Changing a nanobody against a Belliella plasmid stabilization system protein

The target is a plasmid stabilization system protein from Belliella, possibly just one domain of it: MKPDYTVLFNPSVAQDINKNTEYFLNIVKNEKIKEKFLKSIEKTISNIKSNPFHYQIRYSNIRLIKVKPFQHLLHFWIDQEKLQLKIEGIFHPSQNPRDWEKRINH

The starting binder is a nanobody, numbered sequentially like the target: QVQLVESGGGLVQAGGSLRLSCAASGYTSGIQTMGWYRQAPGKERELVAGIYTRTGETYYADSVKGRFTISRDNAKNTVYLQMNSLKPEDTAVYYCAALYYRDTIRVYWGQGTQVTVSS

A model of the two together, with the target as the first chain:
């Protein structure tokens, strides 16, 4: 029987989402792409919940998963003691990997 | 839908205090985090303080640690930001934000409340 993990979002993830949705809405001017982005995040989290350890650790206990069909990577870690999936960021892969580590340094 | 209403902004002398409130209404049971952001003219919006609604854990930007306190009224879906020892650099529009997550994910923002700290 698999544990039921609780999803927790770092408060800074709200800004990660907002920057991308504002870009799709105001620069691309396409609300459907904005909504698709949000739905893709929802599906990505659902996939993590069904098999969290499937995704290998990339750095500092952080695991990555692509937000398909977008290029963005969702950064998370697993707190097994608290049964929590901690979402730390949603970043475009062109960003400097060391900037990711500074933000989520464990 | 979720609606957020900020209040409590104003003009205050440096060294003074203000208390901001953000009341959430609508489908609030899915709110996972709430927080305060601020935006000064010509600058990007920055996270000031956040709270996880389920656990009560808090987060603070380094620039406000020890001066600001975020808290939540569990019964009223309201978060507060107690701002003490205010500095002119704290002058900004302060926005409440809520990250909603259930089957859907959404970010909701208030309209903002102005805080002005004069020297």
């Amino acid at each position: 029987m698999k544990p039921d993990y609780t999803v927790l979002f770092n408060p800074s993830v709200a800004q990660d989402i907002n920057k991308n949705t504002e870009y799709f809405l105001n620069i691309v001017k396409n609300e459907k792409i904005k909504e698709k982005f949000l739905k893709s995040i929802e599906k990505t989290i659902s996939n993590i919940k069904s098999n969290p350890f499937h995704y290998q650790i990339r750095y500092s206990n952080i695991r990555l998963i692509k937000v398909k069909p977008f290029q963005h990577l969702l950064h998370f870690w697993i707190d097994q003691e608290k049964l929590q999936l901690k979402i730390e960021g949603i970043f475009h892969p062109s960003q400097n990997p060391r900037d990711w580590e500074k933000r989520i340094n464990h | 839908q979720v609606q957020l209403v900020e209040s409590g902004g104003g003009l205050v002398q440096a060294g003074g205090s203000l208390r901001l409130s953000c009341a959430a209404s609508g489908y609030t049971s899915g709110i996972q985090t709430m927080g305060w952001y601020r935006q000064a003219p010509g600058k990007e919006r920055e996270l000031v303080a956040g709270i996880y609604t389920r656990t009560g854990e808090t987060y603070y930007a380094d620039s406000v640690k020890g001066r600001f306190t975020i808290s939540r009224d569990n019964a009223k879906n309201t978060v507060y930001l107690q701002m003490n020892s205010l500095k002119p650099e704290d002058t900004a529009v302060y926005y409440c934000a809520a990250l909603y997550y259930r089957d859907t994910i959404r970010v909701y923002w208030g309209q903002g409340t102005q805080v002005t700290v004069s020297s």

Every structure and every effect on binding described here is a computed prediction rather than a measurement.

The short version for Ile105Arg: likely far worse binding. In the baseline, which for now is the starting design, Ile105 of the binder's CDR3 loop nestles among the target's Phe9, Ile17, Leu38, Ile41 and Glu42, and its backbone hydrogen bonds to Glu42. With arginine, the model finds no reliable placement for the binder. A long, charged side chain probably cannot be accommodated in this mostly hydrophobic site.

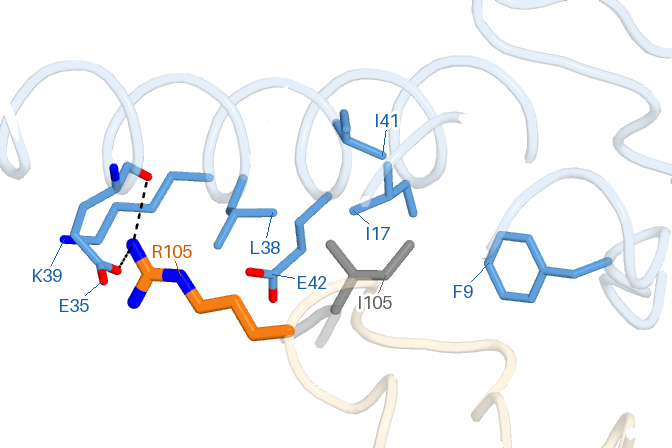
Ile105Arg, with the old side chain in gray, the new one in orange, and target residues including Phe9, Ile17, Leu38, Ile41 and Glu42 in blue. In every panel, a dashed line is a polar contact in that particular model; the text counts only contacts that most of the models share.

Tyr101Asn seems to diminish affinity in the prediction. This CDR3 tyrosine lies against the target's Val7, Phe9 and Ile45, whereas asparagine reaches only Phe9. The binder's Thr33 also loses its contact with Phe9. A short, polar side chain is presumably poor cover for this nonpolar patch, and the baseline keeps its tyrosine.

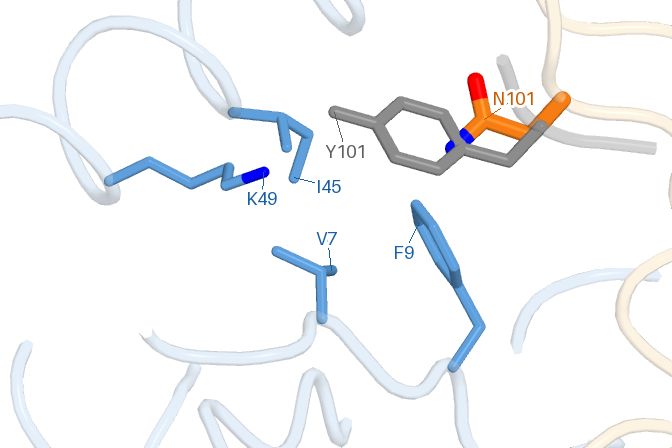
Tyr101Asn with the target's Val7, Phe9, Ile45 and Lys49.

The next mutant modeled is Arg54Gly, and it appears to leave binding to the target about the same. Arg54, in CDR2, rests against the target's Thr6, while glycine makes no lasting contact. That suggests the Thr6 contact contributes little. With nothing gained, the change is not carried forward.

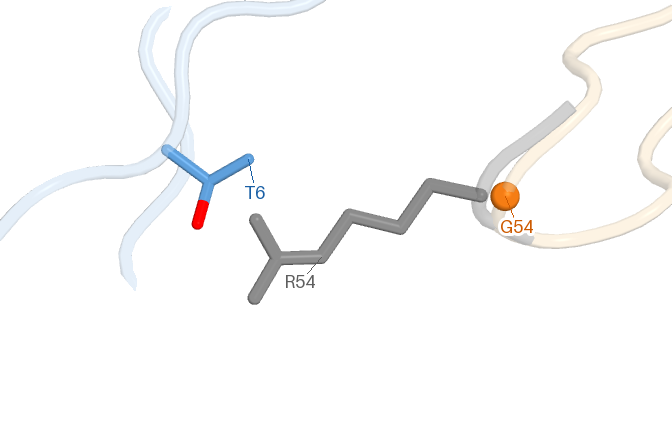
Arg54Gly with the target's Thr6.

For Thr33Asn, predicted binding to the target is higher. The CDR1 threonine simply packs against the target's Phe9. Asparagine instead hydrogen bonds to the backbone of Phe9 and touches Pro11, and the binder's framework residue Tyr37 gains a hydrogen bond to the backbone of the target's Gln15. A side-chain amide is a natural partner for exposed backbone, which may explain the gain. This mutant becomes the baseline.

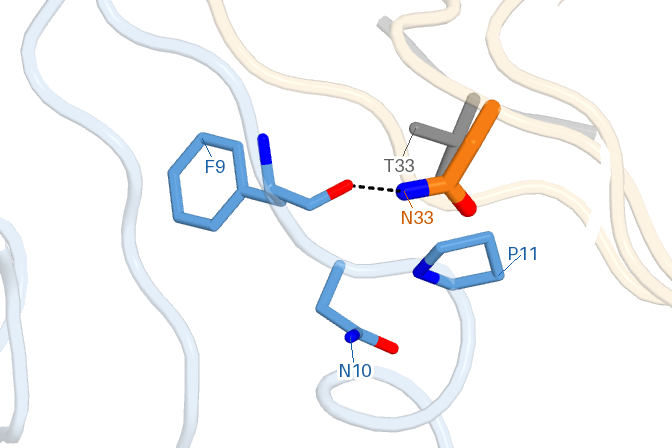
Thr33Asn with the target's Phe9, Asn10 and Pro11.

If Asn33Gly goes ahead, the baseline is expected to remain the better binder. Without a side chain, this CDR1 position loses both the hydrogen bond to the target's Phe9 backbone and the packing against Pro11. The result supports the idea that the asparagine itself does useful work, although glycine may also loosen the loop. Asn33 stays.

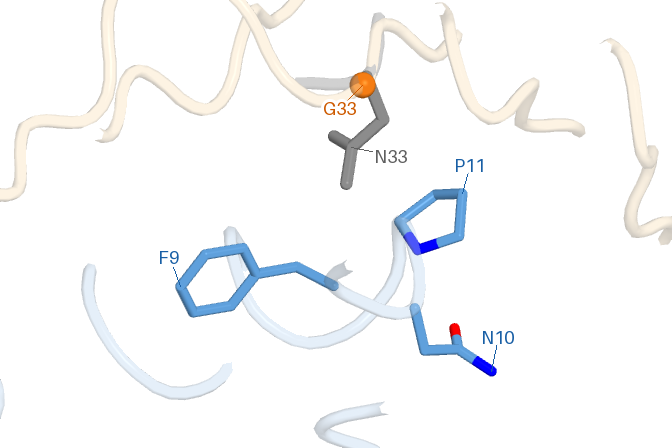
Asn33Gly with the target's Phe9, Asn10 and Pro11.

The short version for Glu57Asp: likely no real change in binding. Glu57, in CDR2, forms a salt bridge with the target's Lys86. Aspartate has the same charge but a shorter reach, and holds no stable contact. The hydrogen bond from the binder's Tyr37 to the target's Gln15 disappears too. Neither interaction looks essential, and the baseline stands.

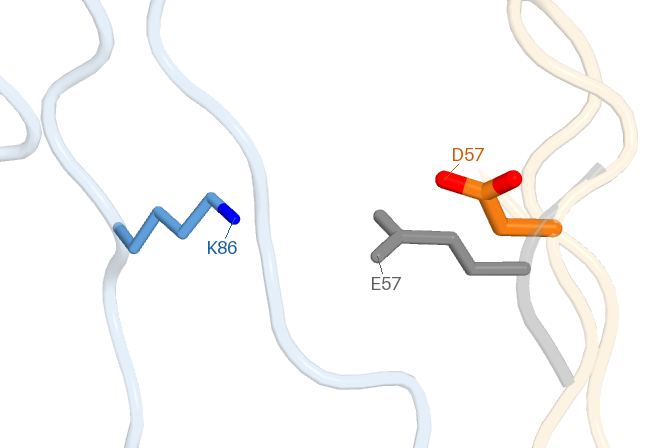
Glu57Asp with the target's Lys86.

Tyr52Asn seems to leave predicted affinity intact. The CDR2 tyrosine spreads over the target's Leu8, Phe9, Asn10 and Pro11 and hydrogen bonds to the Asn10 backbone. Asparagine trades all that for a hydrogen bond to the Phe9 backbone. Nearby, the binder's Gln32 gains packing against the target's Leu8 and hydrogen bonds to the backbone of Val7 and Phe9. Meanwhile, the binder's Tyr37, Glu57 and Leu99 lose interactions with the target's Pro11, Lys86 and Val13, respectively. Gains and losses may cancel, and the change is not kept.

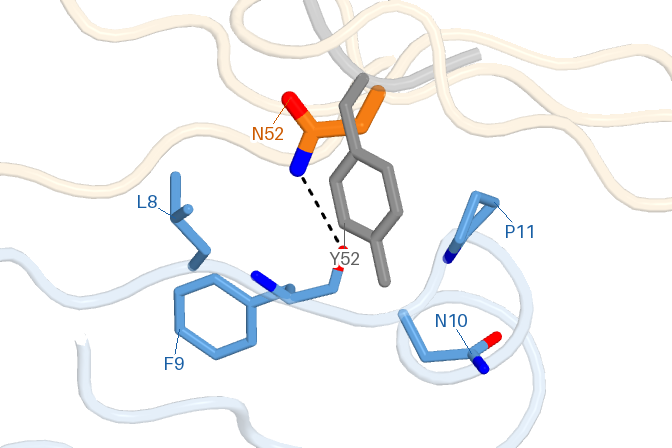
Tyr52Asn with the target's Leu8, Phe9, Asn10 and Pro11.

What is modeled in this case is Tyr52Leu, and it appears to enhance binding to the target. Of the tyrosine's contacts from Leu8 to Pro11 of the target, leucine retains only Pro11. The binder's Arg45 now meets the target's Gln15 and its Tyr59 meets Asn10, while its Tyr37 gives up the hydrogen bond to Gln15. Perhaps a compact hydrophobic residue in this part of CDR2 lets neighboring side chains settle better. The baseline now carries Thr33Asn/Tyr52Leu.

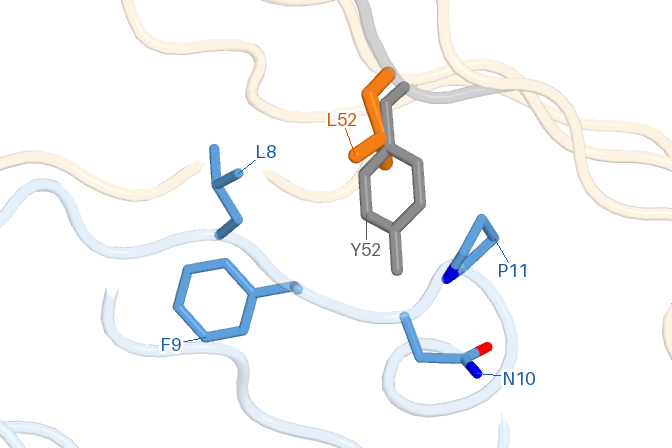
Tyr52Leu with the target's Leu8, Phe9, Asn10 and Pro11.

For Leu99Tyr, computed binding to the target is far lower. Leu99, in CDR3, sits against the target's Phe9, Val13 and Ala14, all of them nonpolar. The tyrosine mutant yields no dependable bound structure, so there are no new contacts to interpret. One possibility is that the hydroxyl finds neither room nor a partner there. Leucine is retained.

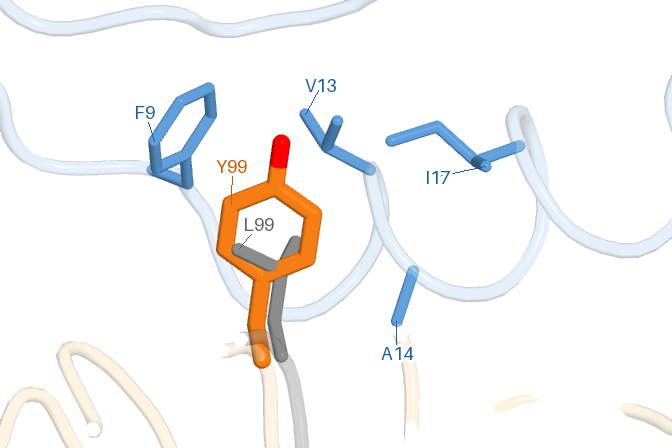
Leu99Tyr with the target's Phe9, Val13, Ala14 and Ile17.

If Asp103Leu goes ahead, the mutant is expected to roughly match the baseline as a binder. Both the old and the new side chain at this CDR3 position only graze the target's Glu42, though the binder's Leu52 picks up a contact with the target's Leu8. Swapping a charge for a hydrophobic group probably matters little so far out on the rim. The baseline is unchanged.

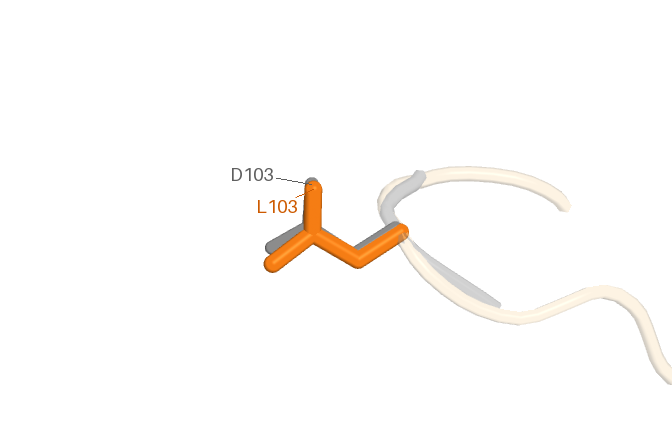
Asp103Leu, with no target residue near enough to be drawn.

The short version for Gly50Tyr: likely much worse binding. Gly50, in CDR2, just brushes the target's Pro11, and tyrosine packs against it. However, the binder's Asn33 loses its hydrogen bond to the target's Phe9, and its Arg45 and Arg54 come away from Gln15 and Thr6. The ring seems to act as a wedge, making a local contact at the expense of the wider fit. Glycine stays.

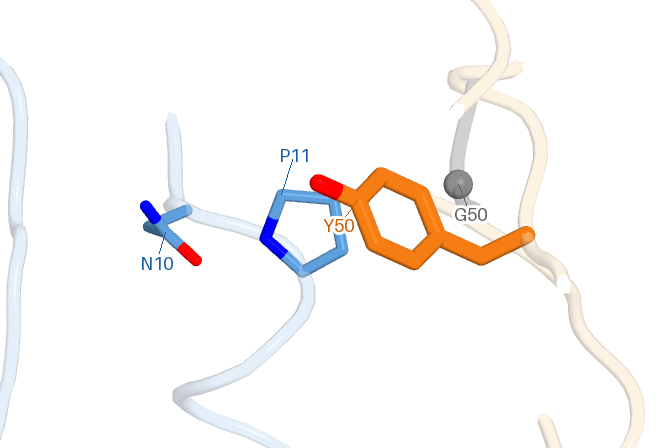
Gly50Tyr with the target's Asn10 and Pro11.

Tyr101Phe seems to leave affinity about where it is in the model. Without the hydroxyl, the CDR3 ring still packs against the target's Phe9 and Ile45 but no longer against Val7, and the binder's Leu52 gains a contact with the target's Leu8. Set beside Tyr101Asn, this suggests that the ring is the useful part. The baseline keeps tyrosine.

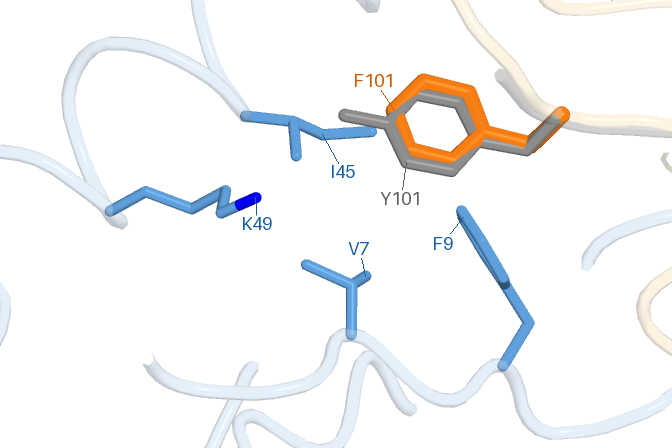
Tyr101Phe with the target's Val7, Phe9, Ile45 and Lys49.

Here the modeled change is Ile105Trp, and it appears to impair binding to the target severely. Tryptophan keeps the target's Phe9, Ile41 and Glu42 within reach and adds Ile45, but loses Ile17, Leu38 and the backbone hydrogen bond to Glu42. Its CDR3 neighbor Arg106 also loses packing against the target's Leu38 and a salt bridge with Glu42. Considering arginine's result too, this site probably demands the right size as well as hydrophobicity. Ile105 remains.

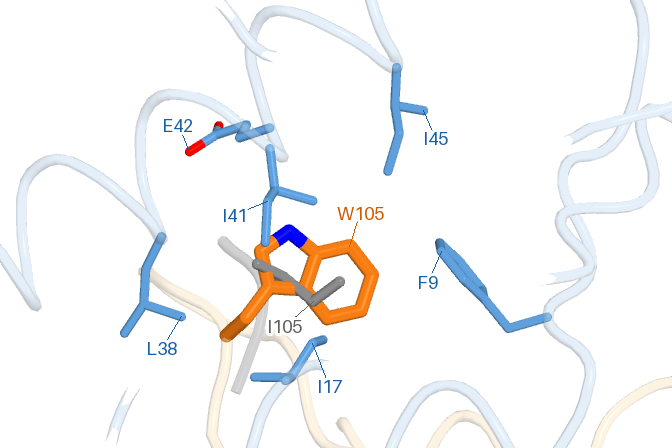
Ile105Trp with the target's Phe9, Ile17, Leu38, Ile41, Glu42 and Ile45.

For Leu52Phe, predicted binding to the target is lower. Leucine touches only the target's Pro11, while phenylalanine also covers Leu8 and Phe9. The binder's Gln32 gains the same interactions it did with Tyr52Asn, and its Arg54 leaves the target's Thr6. These mostly added contacts do not explain the decline, a reminder that touching more need not mean fitting better. Leucine, predicted to beat both aromatic residues at this CDR2 position, is kept.

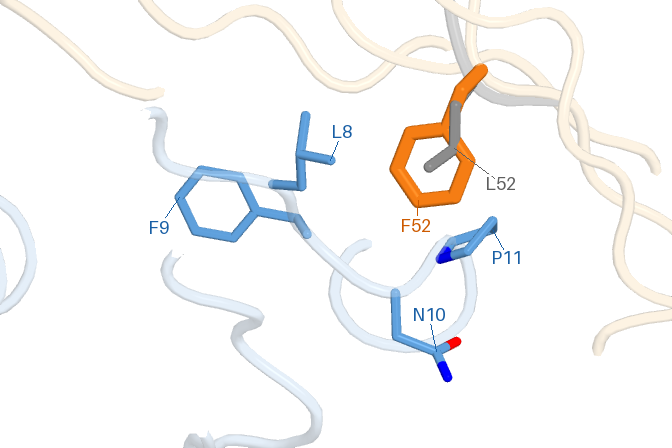
Leu52Phe with the target's Leu8, Phe9, Asn10 and Pro11.

If Glu57Pro goes ahead, the baseline is predicted to be the stronger binder. Proline loses the salt bridge to the target's Lys86. The binder's Arg45 and Arg54 also lose the target's Gln15 and Thr6, although its Gln32 gains a hydrogen bond to the Val7 backbone. Since aspartate gives up the same salt bridge at no evident cost, the likelier cause is that proline's rigid backbone disturbs CDR2. Glu57 stays.

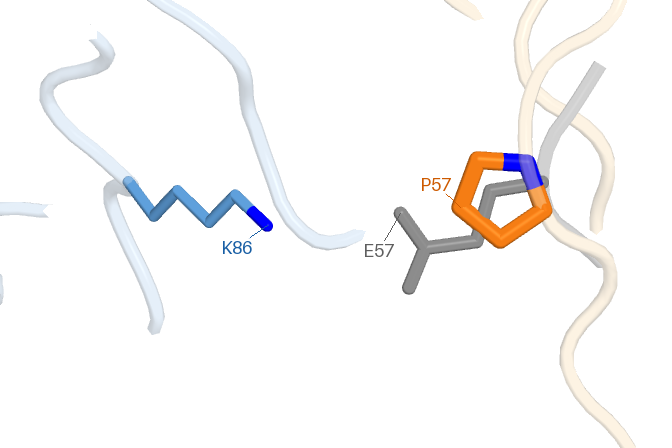
Glu57Pro with the target's Lys86.

The short version for Leu99Phe: binding likely stays about the same. Phenylalanine keeps leucine's contacts with the target's Phe9, Val13 and Ala14 and adds Ile17, while the binder's Tyr37 gains packing against the target's Pro11. In exchange, the binder's Ile105 loses the target's Ile17 and Leu38, and its Arg106 loses Leu38 too. A ring apparently fits in this part of CDR3, which points to the hydroxyl as the trouble with Leu99Tyr. The change is not adopted.

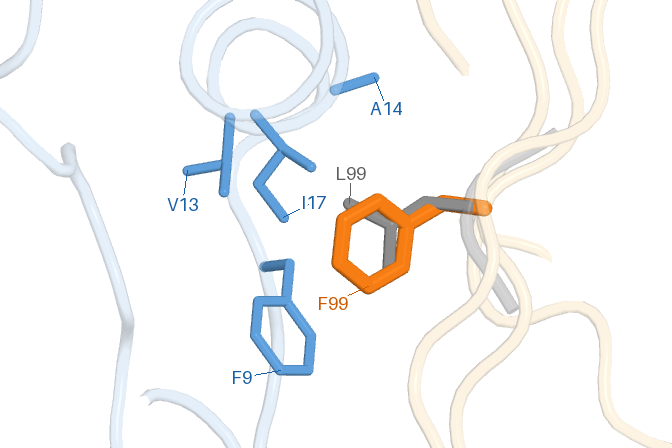
Leu99Phe with the target's Phe9, Val13, Ala14 and Ile17.

The best design overall is Thr33Asn/Tyr52Leu, which has a confidently modeled interface and is predicted to bind far better than the starting design: QVQLVESGGGLVQAGGSLRLSCAASGYTSGIQNMGWYRQAPGKERELVAGILTRTGETYYADSVKGRFTISRDNAKNTVYLQMNSLKPEDTAVYYCAALYYRDTIRVYWGQGTQVTVSS

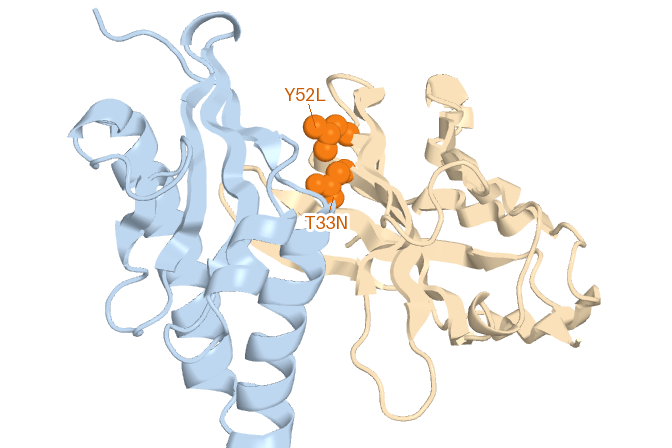
The final complex, with the target in pale blue, the binder in pale orange, and the side chains of Thr33Asn/Tyr52Leu as orange spheres.

The predictions favor a binder whose CDR3 covers the nonpolar surface around the target's Phe9, Val13, Ala14, Ile17, Leu38, Ile41 and Ile45. That means isoleucine at binder position 105, leucine or phenylalanine at 99, and an aromatic ring at 101. Along the target's stretch from Phe9 to Pro11, they favor asparagine at binder position 33 to hydrogen bond with the backbone, a compact leucine at 52, and glycine at 50 to leave room.

The binder's Tyr37, Arg106 and Trp109 add polar links to the target's Pro11, Glu35 and Glu42, and Asn18, respectively, but are never changed, so their importance is untested. Binder positions 54 and 103 look tolerant, and the salt bridge from 57 looks dispensable. The predictions argue against arginine or tryptophan at 105, tyrosine at 99 or 50, asparagine at 101, glycine at 33, an aromatic ring in place of Leu52, and proline at 57.